Editing a minibinder against a Bacillus LXG domain-containing protein

The binder covers a mostly helical surface of a Bacillus LXG domain-containing protein, where aliphatic and aromatic side chains lie among acidic and polar ones, with a loop at one edge. Structures and outcomes here are all computed, and no affinity measurement backs any of them.

Target sequence: MGKQPLTEEQFSFVQQYVDLLTTIEEGFVYVINSFEDYSKTESDQMLSDIFAALYQVANVNETLQSIFADDIQEVIDRFETVAEQASQLNGFFNDQRMKEQVIKESLYPAFHAWAQEMEQVLAPYVRI

Starting binder, 78 residues: MKDYKKIRRKLLLLVSNFAEMFLDKGDDKRRVYFIRFLRRFRFVLFEDEDEDEDEDEDGDEDEEFADMVIELFAEAFK

In silico complex, binder last:
């Protein structure tokens, strides 16, 4: 049993967080598809938006930790791995080869795995 | 369908909601981030039905915004 029910405000907060992770996933898919589909010409803007969203994820993770305490702390801590992959692109935003390599081989796989874990541990609270 | 436009609109709304929750913390960096983020999305907020897929903006602003955000992101995990 160990799950404490959320307040309505906490429920809405966690639901918005899950929605944000899902939307970031959609953004990554767009960017990755753009590497081989030149009709998708907005990947730089999408990538910048993804980074803005990831920054907000980092901020929200601190609040989530206060709501759930130890229940999700290990998964929350693993977000640092995602941040480390994103940091590889600092100063290389105009380097198309570096972006493709880092995003396809490092950043997106790290985010995807982490986000799936996060959604699994949060699922009992939000029921999708 | 304009998939990127829908994705960007959802990101803007969700990020804005969270950014507003943290404005009362008195963190000037979050306020600067929020203002710059909204400036980049103002076309999406005001041109729901008319926007076509490709609006060329000067590329310098994309690079500066991305670098700023990456630095803020890395600082959050210092």

The binder's first helix lies across target Leu20, Thr23, Met46 and Asp49. Its second reaches target Ala52 and Tyr55, and its third runs over target Phe51 and Phe79 and the loop around Phe93. Every edit is to the binder, and each variant is compared with the incumbent, the best design so far.

1. Arg8Gln and Met21Leu change a first-helix arginine that touches target Met46 and salt-bridges to Asp49, and a loop methionine against target Phe13. After these edits, the binder is predicted to hold on about as tightly as the starting design, which stays the incumbent. Gln8 hydrogen-bonds to target Asp49 and Leu21 still meets target Phe13, so each may be an adequate stand-in.

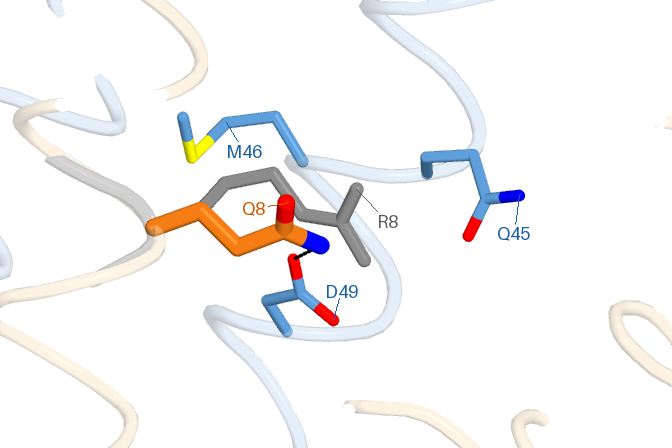
Binder Arg8Gln near target Gln45, Met46 and Asp49, with the old side chain gray, the new one orange and target residues blue. The close-ups each come from a single predicted structure, whose polar contacts are dashed; the discussion ignores those that don't recur across predictions.

2. Phe41His and Val69Leu alter a second-helix ring against target Asp49 and a third-helix valine on target Phe51 and Ala52. My guess from the prediction is that the pair leaves binding unchanged, and neither is kept. His41 only grazes the target, while Leu69 keeps the valine's partners, suggesting room for a slightly longer chain.

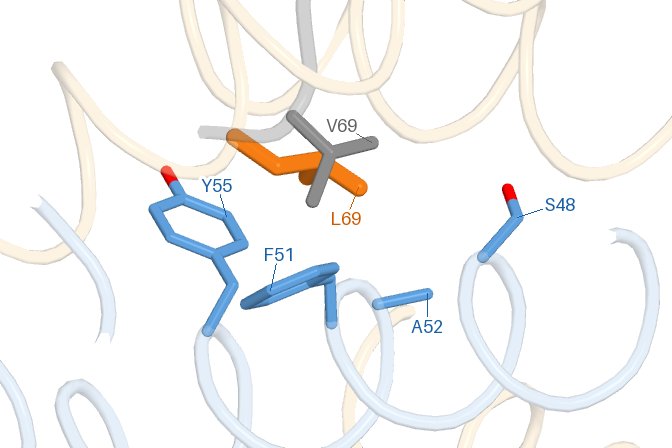
Binder Val69Leu with target Ser48, Phe51, Ala52 and Tyr55.

3. Glu71Asp shortens a third-helix acid that just brushes target Asn90. The computed verdict is a tie, so the incumbent stands. Asp71 gains a hydrogen bond to that asparagine, but such a bond probably does little more than replace one to water.

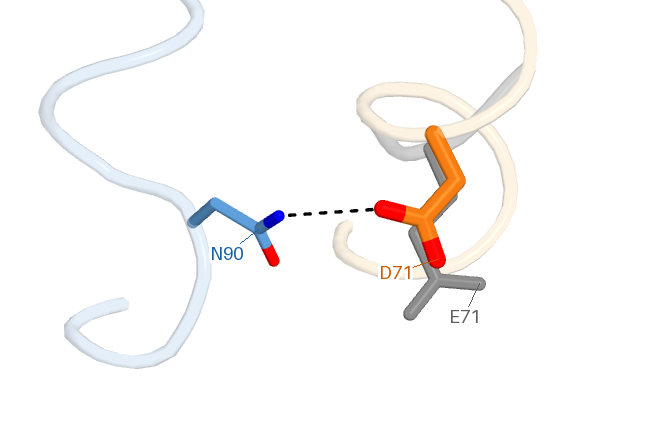
Binder Glu71Asp beside target Asn90.

4. Asp62Leu and Phe77Asn sit at opposite ends of the third helix. The aspartate skims target Gln45, Ser48 and Phe93, and the phenylalanine rests on target Ala58, Phe79, Glu80 and Ala83. With both edits, the binder is predicted to grip more tightly, and it becomes the incumbent. Leu62 settles against target Asp44, Gln45, Ser48 and Phe93, while Asn77 retains only target Phe79 and Ala83. Swapping a charge for nonpolar packing near the target's Asp44 is a plausible gain, though neither edit is tested alone.

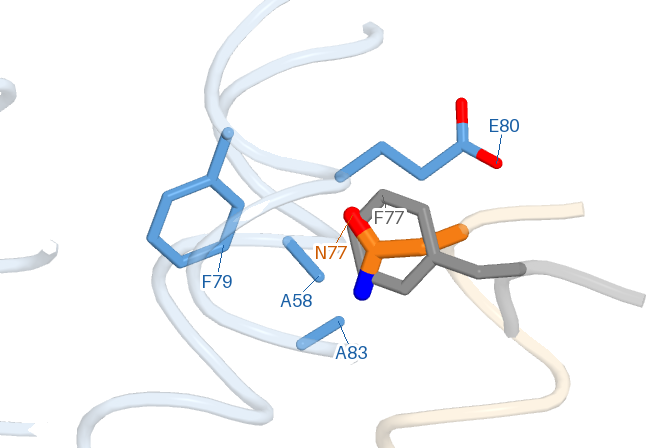
Binder Phe77Asn with target Ala58, Phe79, Glu80 and Ala83.

5. Phe65Asn and Ile70Leu, both in the third helix, replace a ring now lightly touching target Ser48 and Ala52 and an isoleucine on target Phe51, Leu89 and Asn90. I expect this pair to weaken binding, and it is dropped. Asn65 makes no lasting contact, whereas Leu70 keeps the old partners and adds target Ala86. Lost nonpolar bulk at 65 could be responsible, but so could the changed branching at 70.

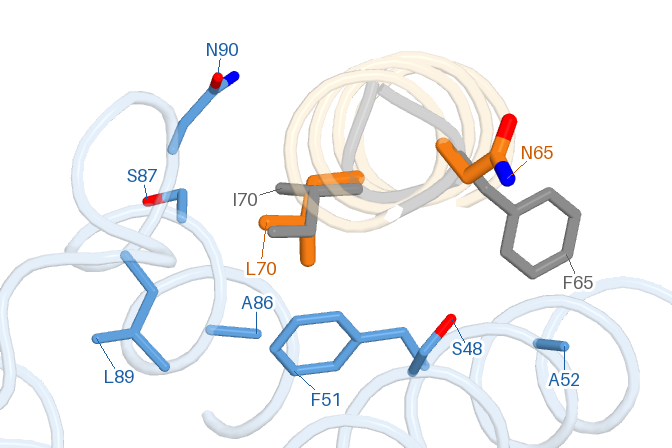
Binder Ile70Leu and Phe65Asn with target Phe51, Ala52, Leu89 and Asn90.

6. Phe34Trp enlarges a second-helix ring on target Ala52, Tyr55 and Gln56, and Ile70Glu charges the position beside target Phe51, Leu89 and Asn90. Against the incumbent, the prediction is far worse, and both are discarded. No reliable binding mode emerges. A carboxylate among nonpolar groups should be costly, and the indole may also crowd its site.

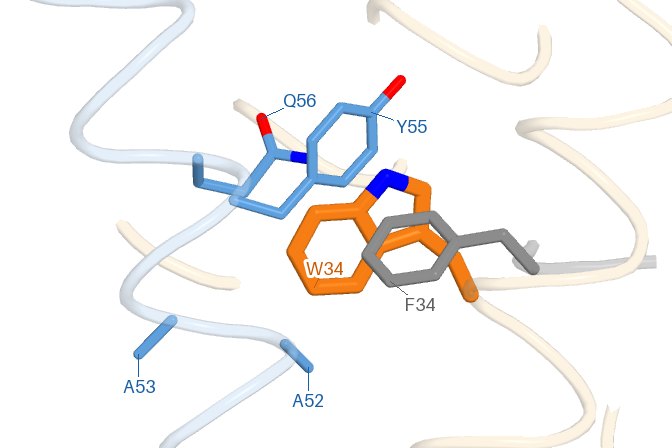
Binder Phe34Trp with target Ala52, Tyr55 and Gln56, the variant laid onto the earlier design's pose.

7. Leu11Phe and Leu72Lys change a first-helix leucine on target Thr23, Ile24 and Asp49 and a third-helix leucine on target Tyr55. After these edits, the modelled hold is much looser than the incumbent's, so neither stays. The binder cannot be placed with confidence. The ring may be too large at 11, or the lysine a poor cover for the target's tyrosine.

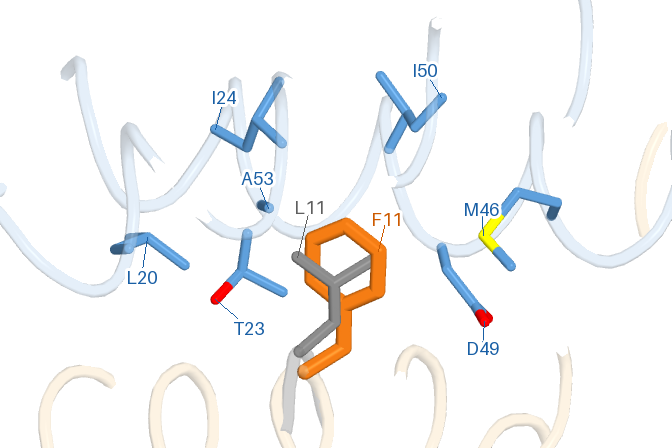
Binder Leu11Phe among target Leu20, Thr23, Ile24 and Asp49.

8. Val15Ala trims a first-helix contact with target Ala52, Ala53 and Gln56, while Leu72Phe puts a ring in place of the leucine on target Tyr55. My expectation is that the pair greatly weakens binding, and the incumbent remains. The docking is too uncertain to read, but a gap at 15 or crowding at 72 could each account for the loss.

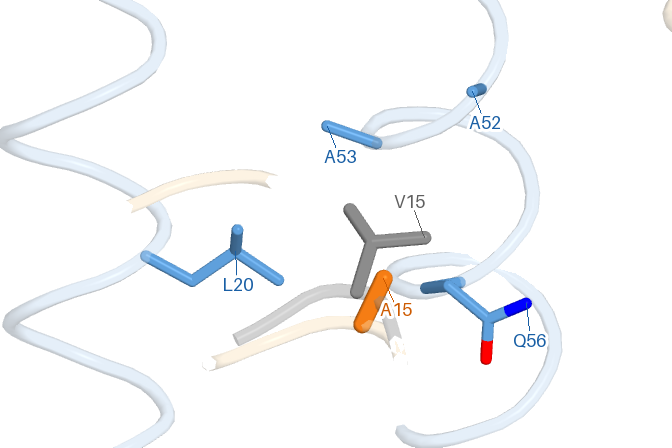
Binder Val15Ala with target Leu20, Ala52, Ala53 and Gln56.

9. Leu14Phe alters a first-helix contact with target Gln16, Asp19 and Leu20. Phe73Leu removes a third-helix ring nested among target Leu54, Tyr55, Ala58, Phe79, Val82, Ala83 and Ala86. The computed result falls far below the incumbent and is set aside. There is no dependable arrangement to inspect. Leucine may underfill the hydrophobic pocket, though the added bulk at 14 cannot be excluded.

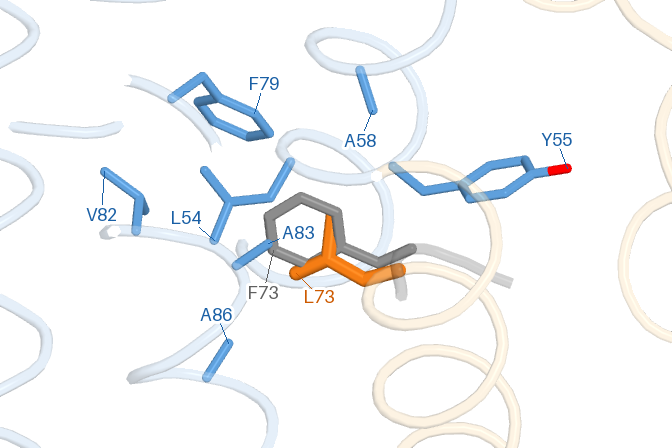
Binder Phe73Leu among target Leu54, Tyr55, Phe79 and Ala83.

10. Tyr4Arg replaces a first-helix ring on target Tyr30 and Glu42, and Phe73Trp enlarges the ring in the pocket by target Leu54 and Phe79. So edited, the binder is predicted to hold far more loosely than the incumbent, which stays. Its position on the target is unresolved. Tryptophan may overfill the pocket, or arginine may lose useful aromatic packing.

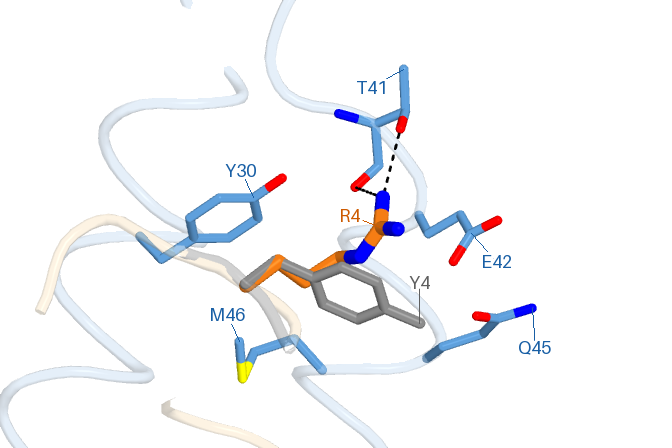
Binder Tyr4Arg near target Tyr30, Glu42 and Met46.

11. Asp67Tyr and Leu72Arg, in the third helix, replace an acid hydrogen-bonded to the backbone of target Gly91 and the leucine on target Tyr55. Going by the prediction, I take these edits to weaken binding severely, and both are dropped. No trustworthy complex results. Losing the bond to the loop and putting charge at a nonpolar contact are both reasonable suspects.

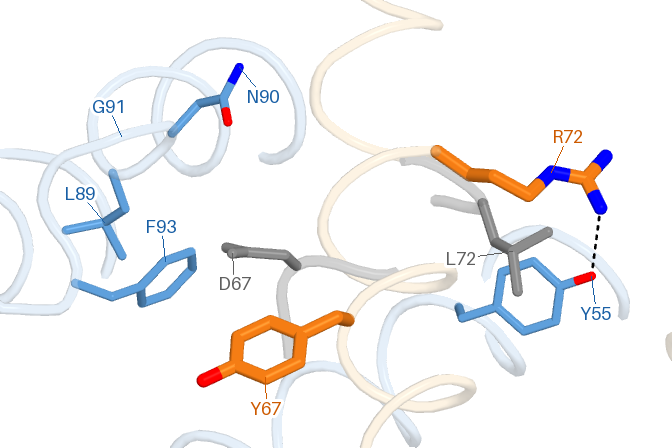
Binder Asp67Tyr and Leu72Arg with target Tyr55, Gly91 and Phe93.

12. Tyr4Leu and Phe73Val exchange rings for aliphatic chains, the first on target Tyr30 and Glu42, the second in the pocket by target Leu54 and Phe79. Relative to the incumbent, the variant is predicted to be worse, and it is not kept. The binder shifts on the target. Leu4 retains the tyrosine's partners and adds target Met46, but Val73 makes no stable contact, which points to the vacated pocket without proving it.

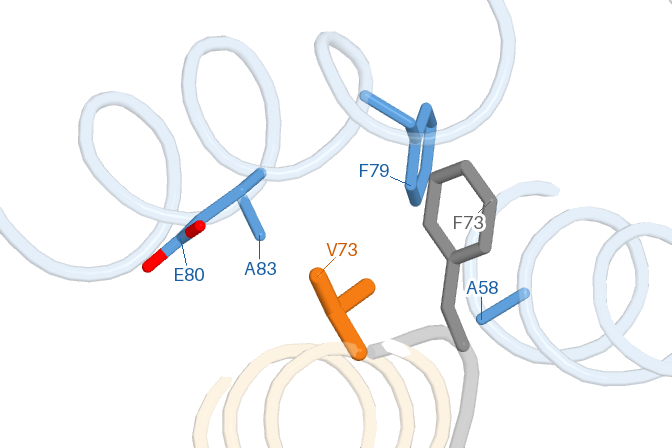
Binder Phe73Val with target Ala58, Phe79 and Ala83, the old binder laid onto the new pose.

13. Leu11Tyr and Leu72Phe put rings in place of the leucine on target Thr23, Ile24 and Asp49 and the one on target Tyr55. With these edits, the expected grip is much weaker than the incumbent's, so both are discarded. The model finds no convincing placement. Excess bulk would fit the earlier results with rings at these positions, but neither site is tested alone.

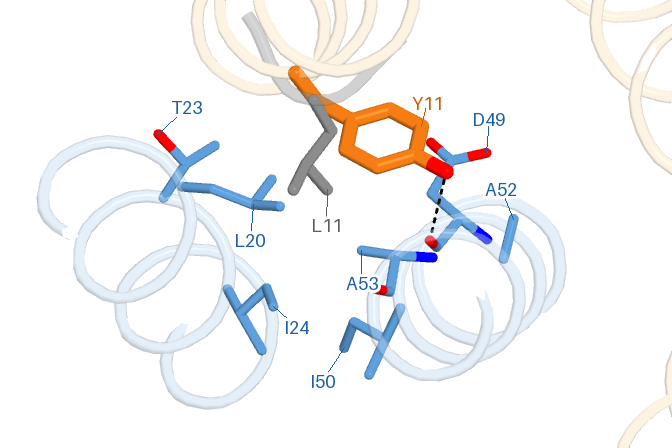
Binder Leu11Tyr among target Leu20, Thr23, Ile24 and Asp49.

14. Met21Ala shortens the loop residue on target Phe13, and Ala66Val enlarges a third-helix residue on target Phe93. My reading of the prediction is that the pair strengthens binding, and this becomes the incumbent. Ala21 has no steady contact in this model, while Val66 reaches target Ser48 and Phe51 as well as Phe93. The valine probably fills spare space beside the aromatic rings, although the shorter loop side chain may contribute.

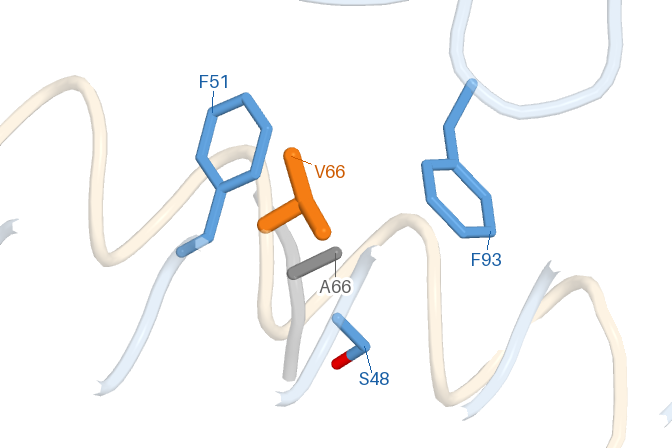
Binder Ala66Val with target Ser48, Phe51 and Phe93.

15. Phe22Met and Glu57Ser change two loop residues, a ring on target Gln56 and Asn59 and an acid grazing target Gln45. The computed comparison goes against the variant, and the incumbent stands. Both new residues keep the old partners, so the local contacts do not explain the loss. Farther off, binder Leu11 loses touch with target Ile50 and Ala53.

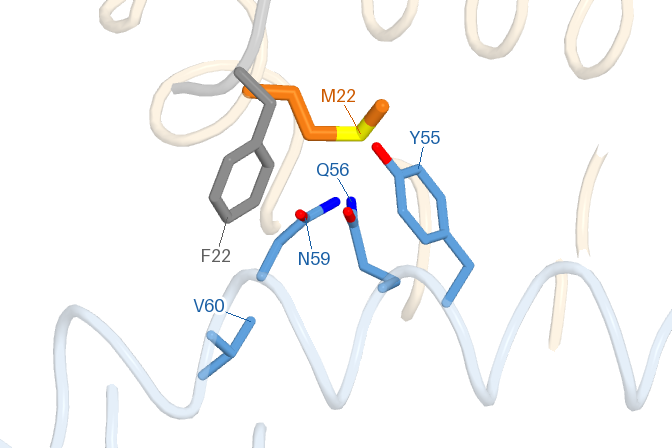
Binder Phe22Met near target Tyr55, Gln56 and Asn59.

16. Arg40Gln neutralizes a second-helix arginine that, in the incumbent, salt-bridges to target Asp49 and hydrogen-bonds to both the side chain and backbone of target Ser48. After this edit, the binder is predicted to hold far more loosely, so the arginine stays. Gln40 forms no persistent contact. This single edit isolates the position, and I infer that glutamine lacks the reach and charge to sustain that polar network.

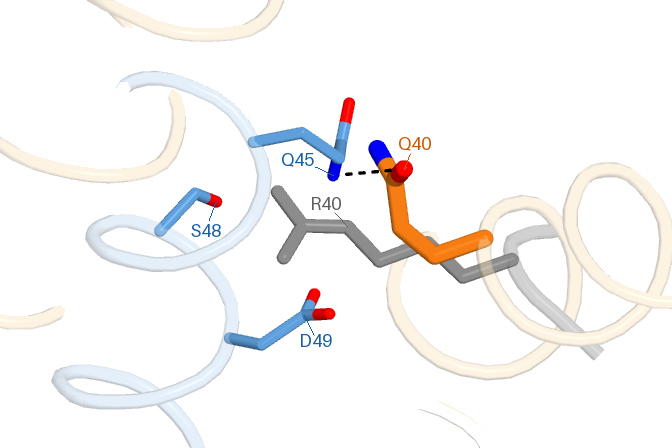
Binder Arg40Gln with target Gln45, Ser48 and Asp49.

17. Leu72Ile moves the branch point of the third-helix side chain on target Tyr55. I expect from the model that it strengthens binding, and it becomes the incumbent. Ile72 keeps the same partner, while binder Glu20 gains contact with target Asn59 and a hydrogen bond to target Thr63. A subtly better seating is possible, but the contact at 72 does not itself explain the gain.

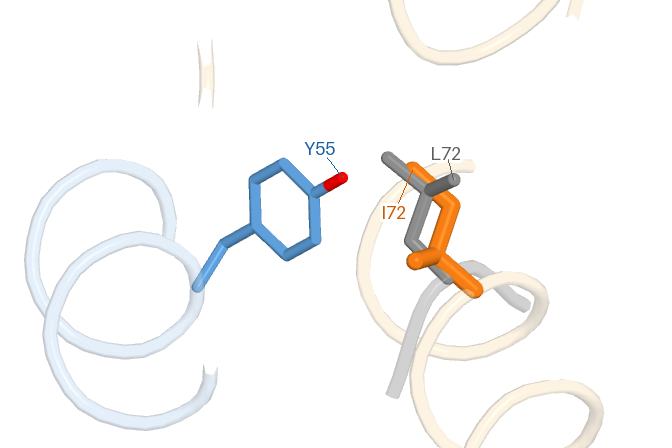
Binder Leu72Ile against target Tyr55.

18. Tyr4Phe removes the hydroxyl from the first-helix ring on target Tyr30, Glu42 and Met46. Variant and incumbent are predicted to be equivalent, so the tyrosine stays. Phe4 keeps those partners and adds target Gln45, suggesting that the hydroxyl contributes little.

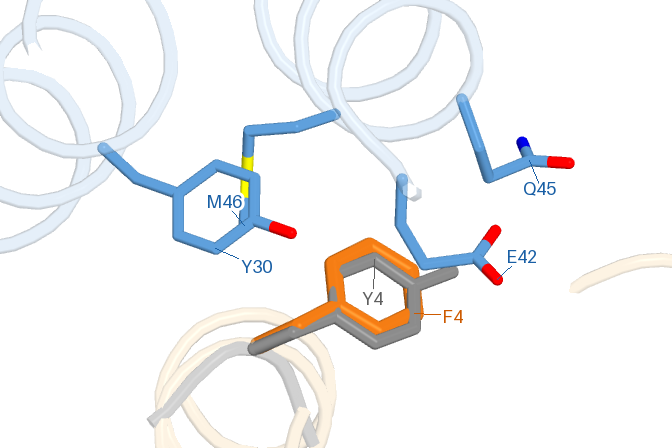
Binder Tyr4Phe with target Tyr30, Glu42, Gln45 and Met46.

The best design overall is variant 17, carrying Met21Ala, Asp62Leu, Ala66Val, Leu72Ile and Phe77Asn. It is predicted to bind far better than the start, with a confidently modelled interface.

Its sequence: MKDYKKIRRKLLLLVSNFAEAFLDKGDDKRRVYFIRFLRRFRFVLFEDEDEDEDEDEDGDELEEFVDMVIEIFAEANK

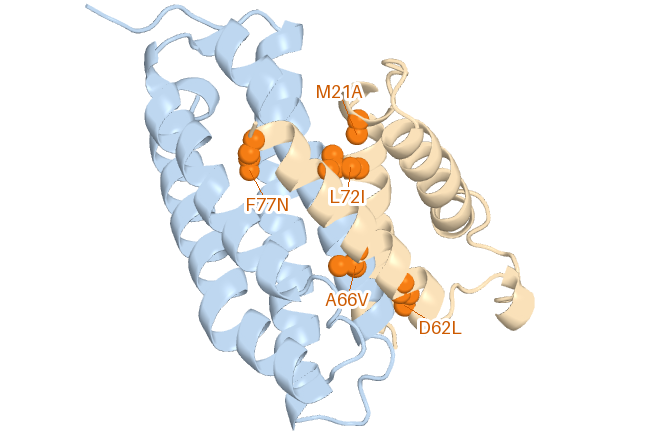
The whole final complex, with the target pale blue, the binder pale orange and side chains that differ from the start as orange spheres.

The predictions favor closely fitted nonpolar contacts around a polar anchor. The clearest evidence comes from single edits: binder position 40 wants arginine, engaging target Ser48 and Asp49, and position 72 prefers isoleucine to leucine on target Tyr55. Either tyrosine or phenylalanine serves at binder position 4, and shortening the acid at 71 gains nothing.

Paired edits give less certain guidance. They favor Leu62 and Val66 on the binder's third helix, covering the target's Ser48, Phe51 and Phe93 patch, and Phe73 in the pocket lined by target Leu54 and Phe79. They also support keeping the binder's aliphatic Leu11, Leu14, Val15 and Ile70, its Phe34 and Phe65, and Asp67 against the target loop. Large side chains appear dispensable at binder positions 21 and 77.

On the binder, the predictions argue for avoiding loss of Arg40 and, more tentatively, rings at 11, 14 or 72, charges at 70 or 72, and either enlarging or shrinking Phe73.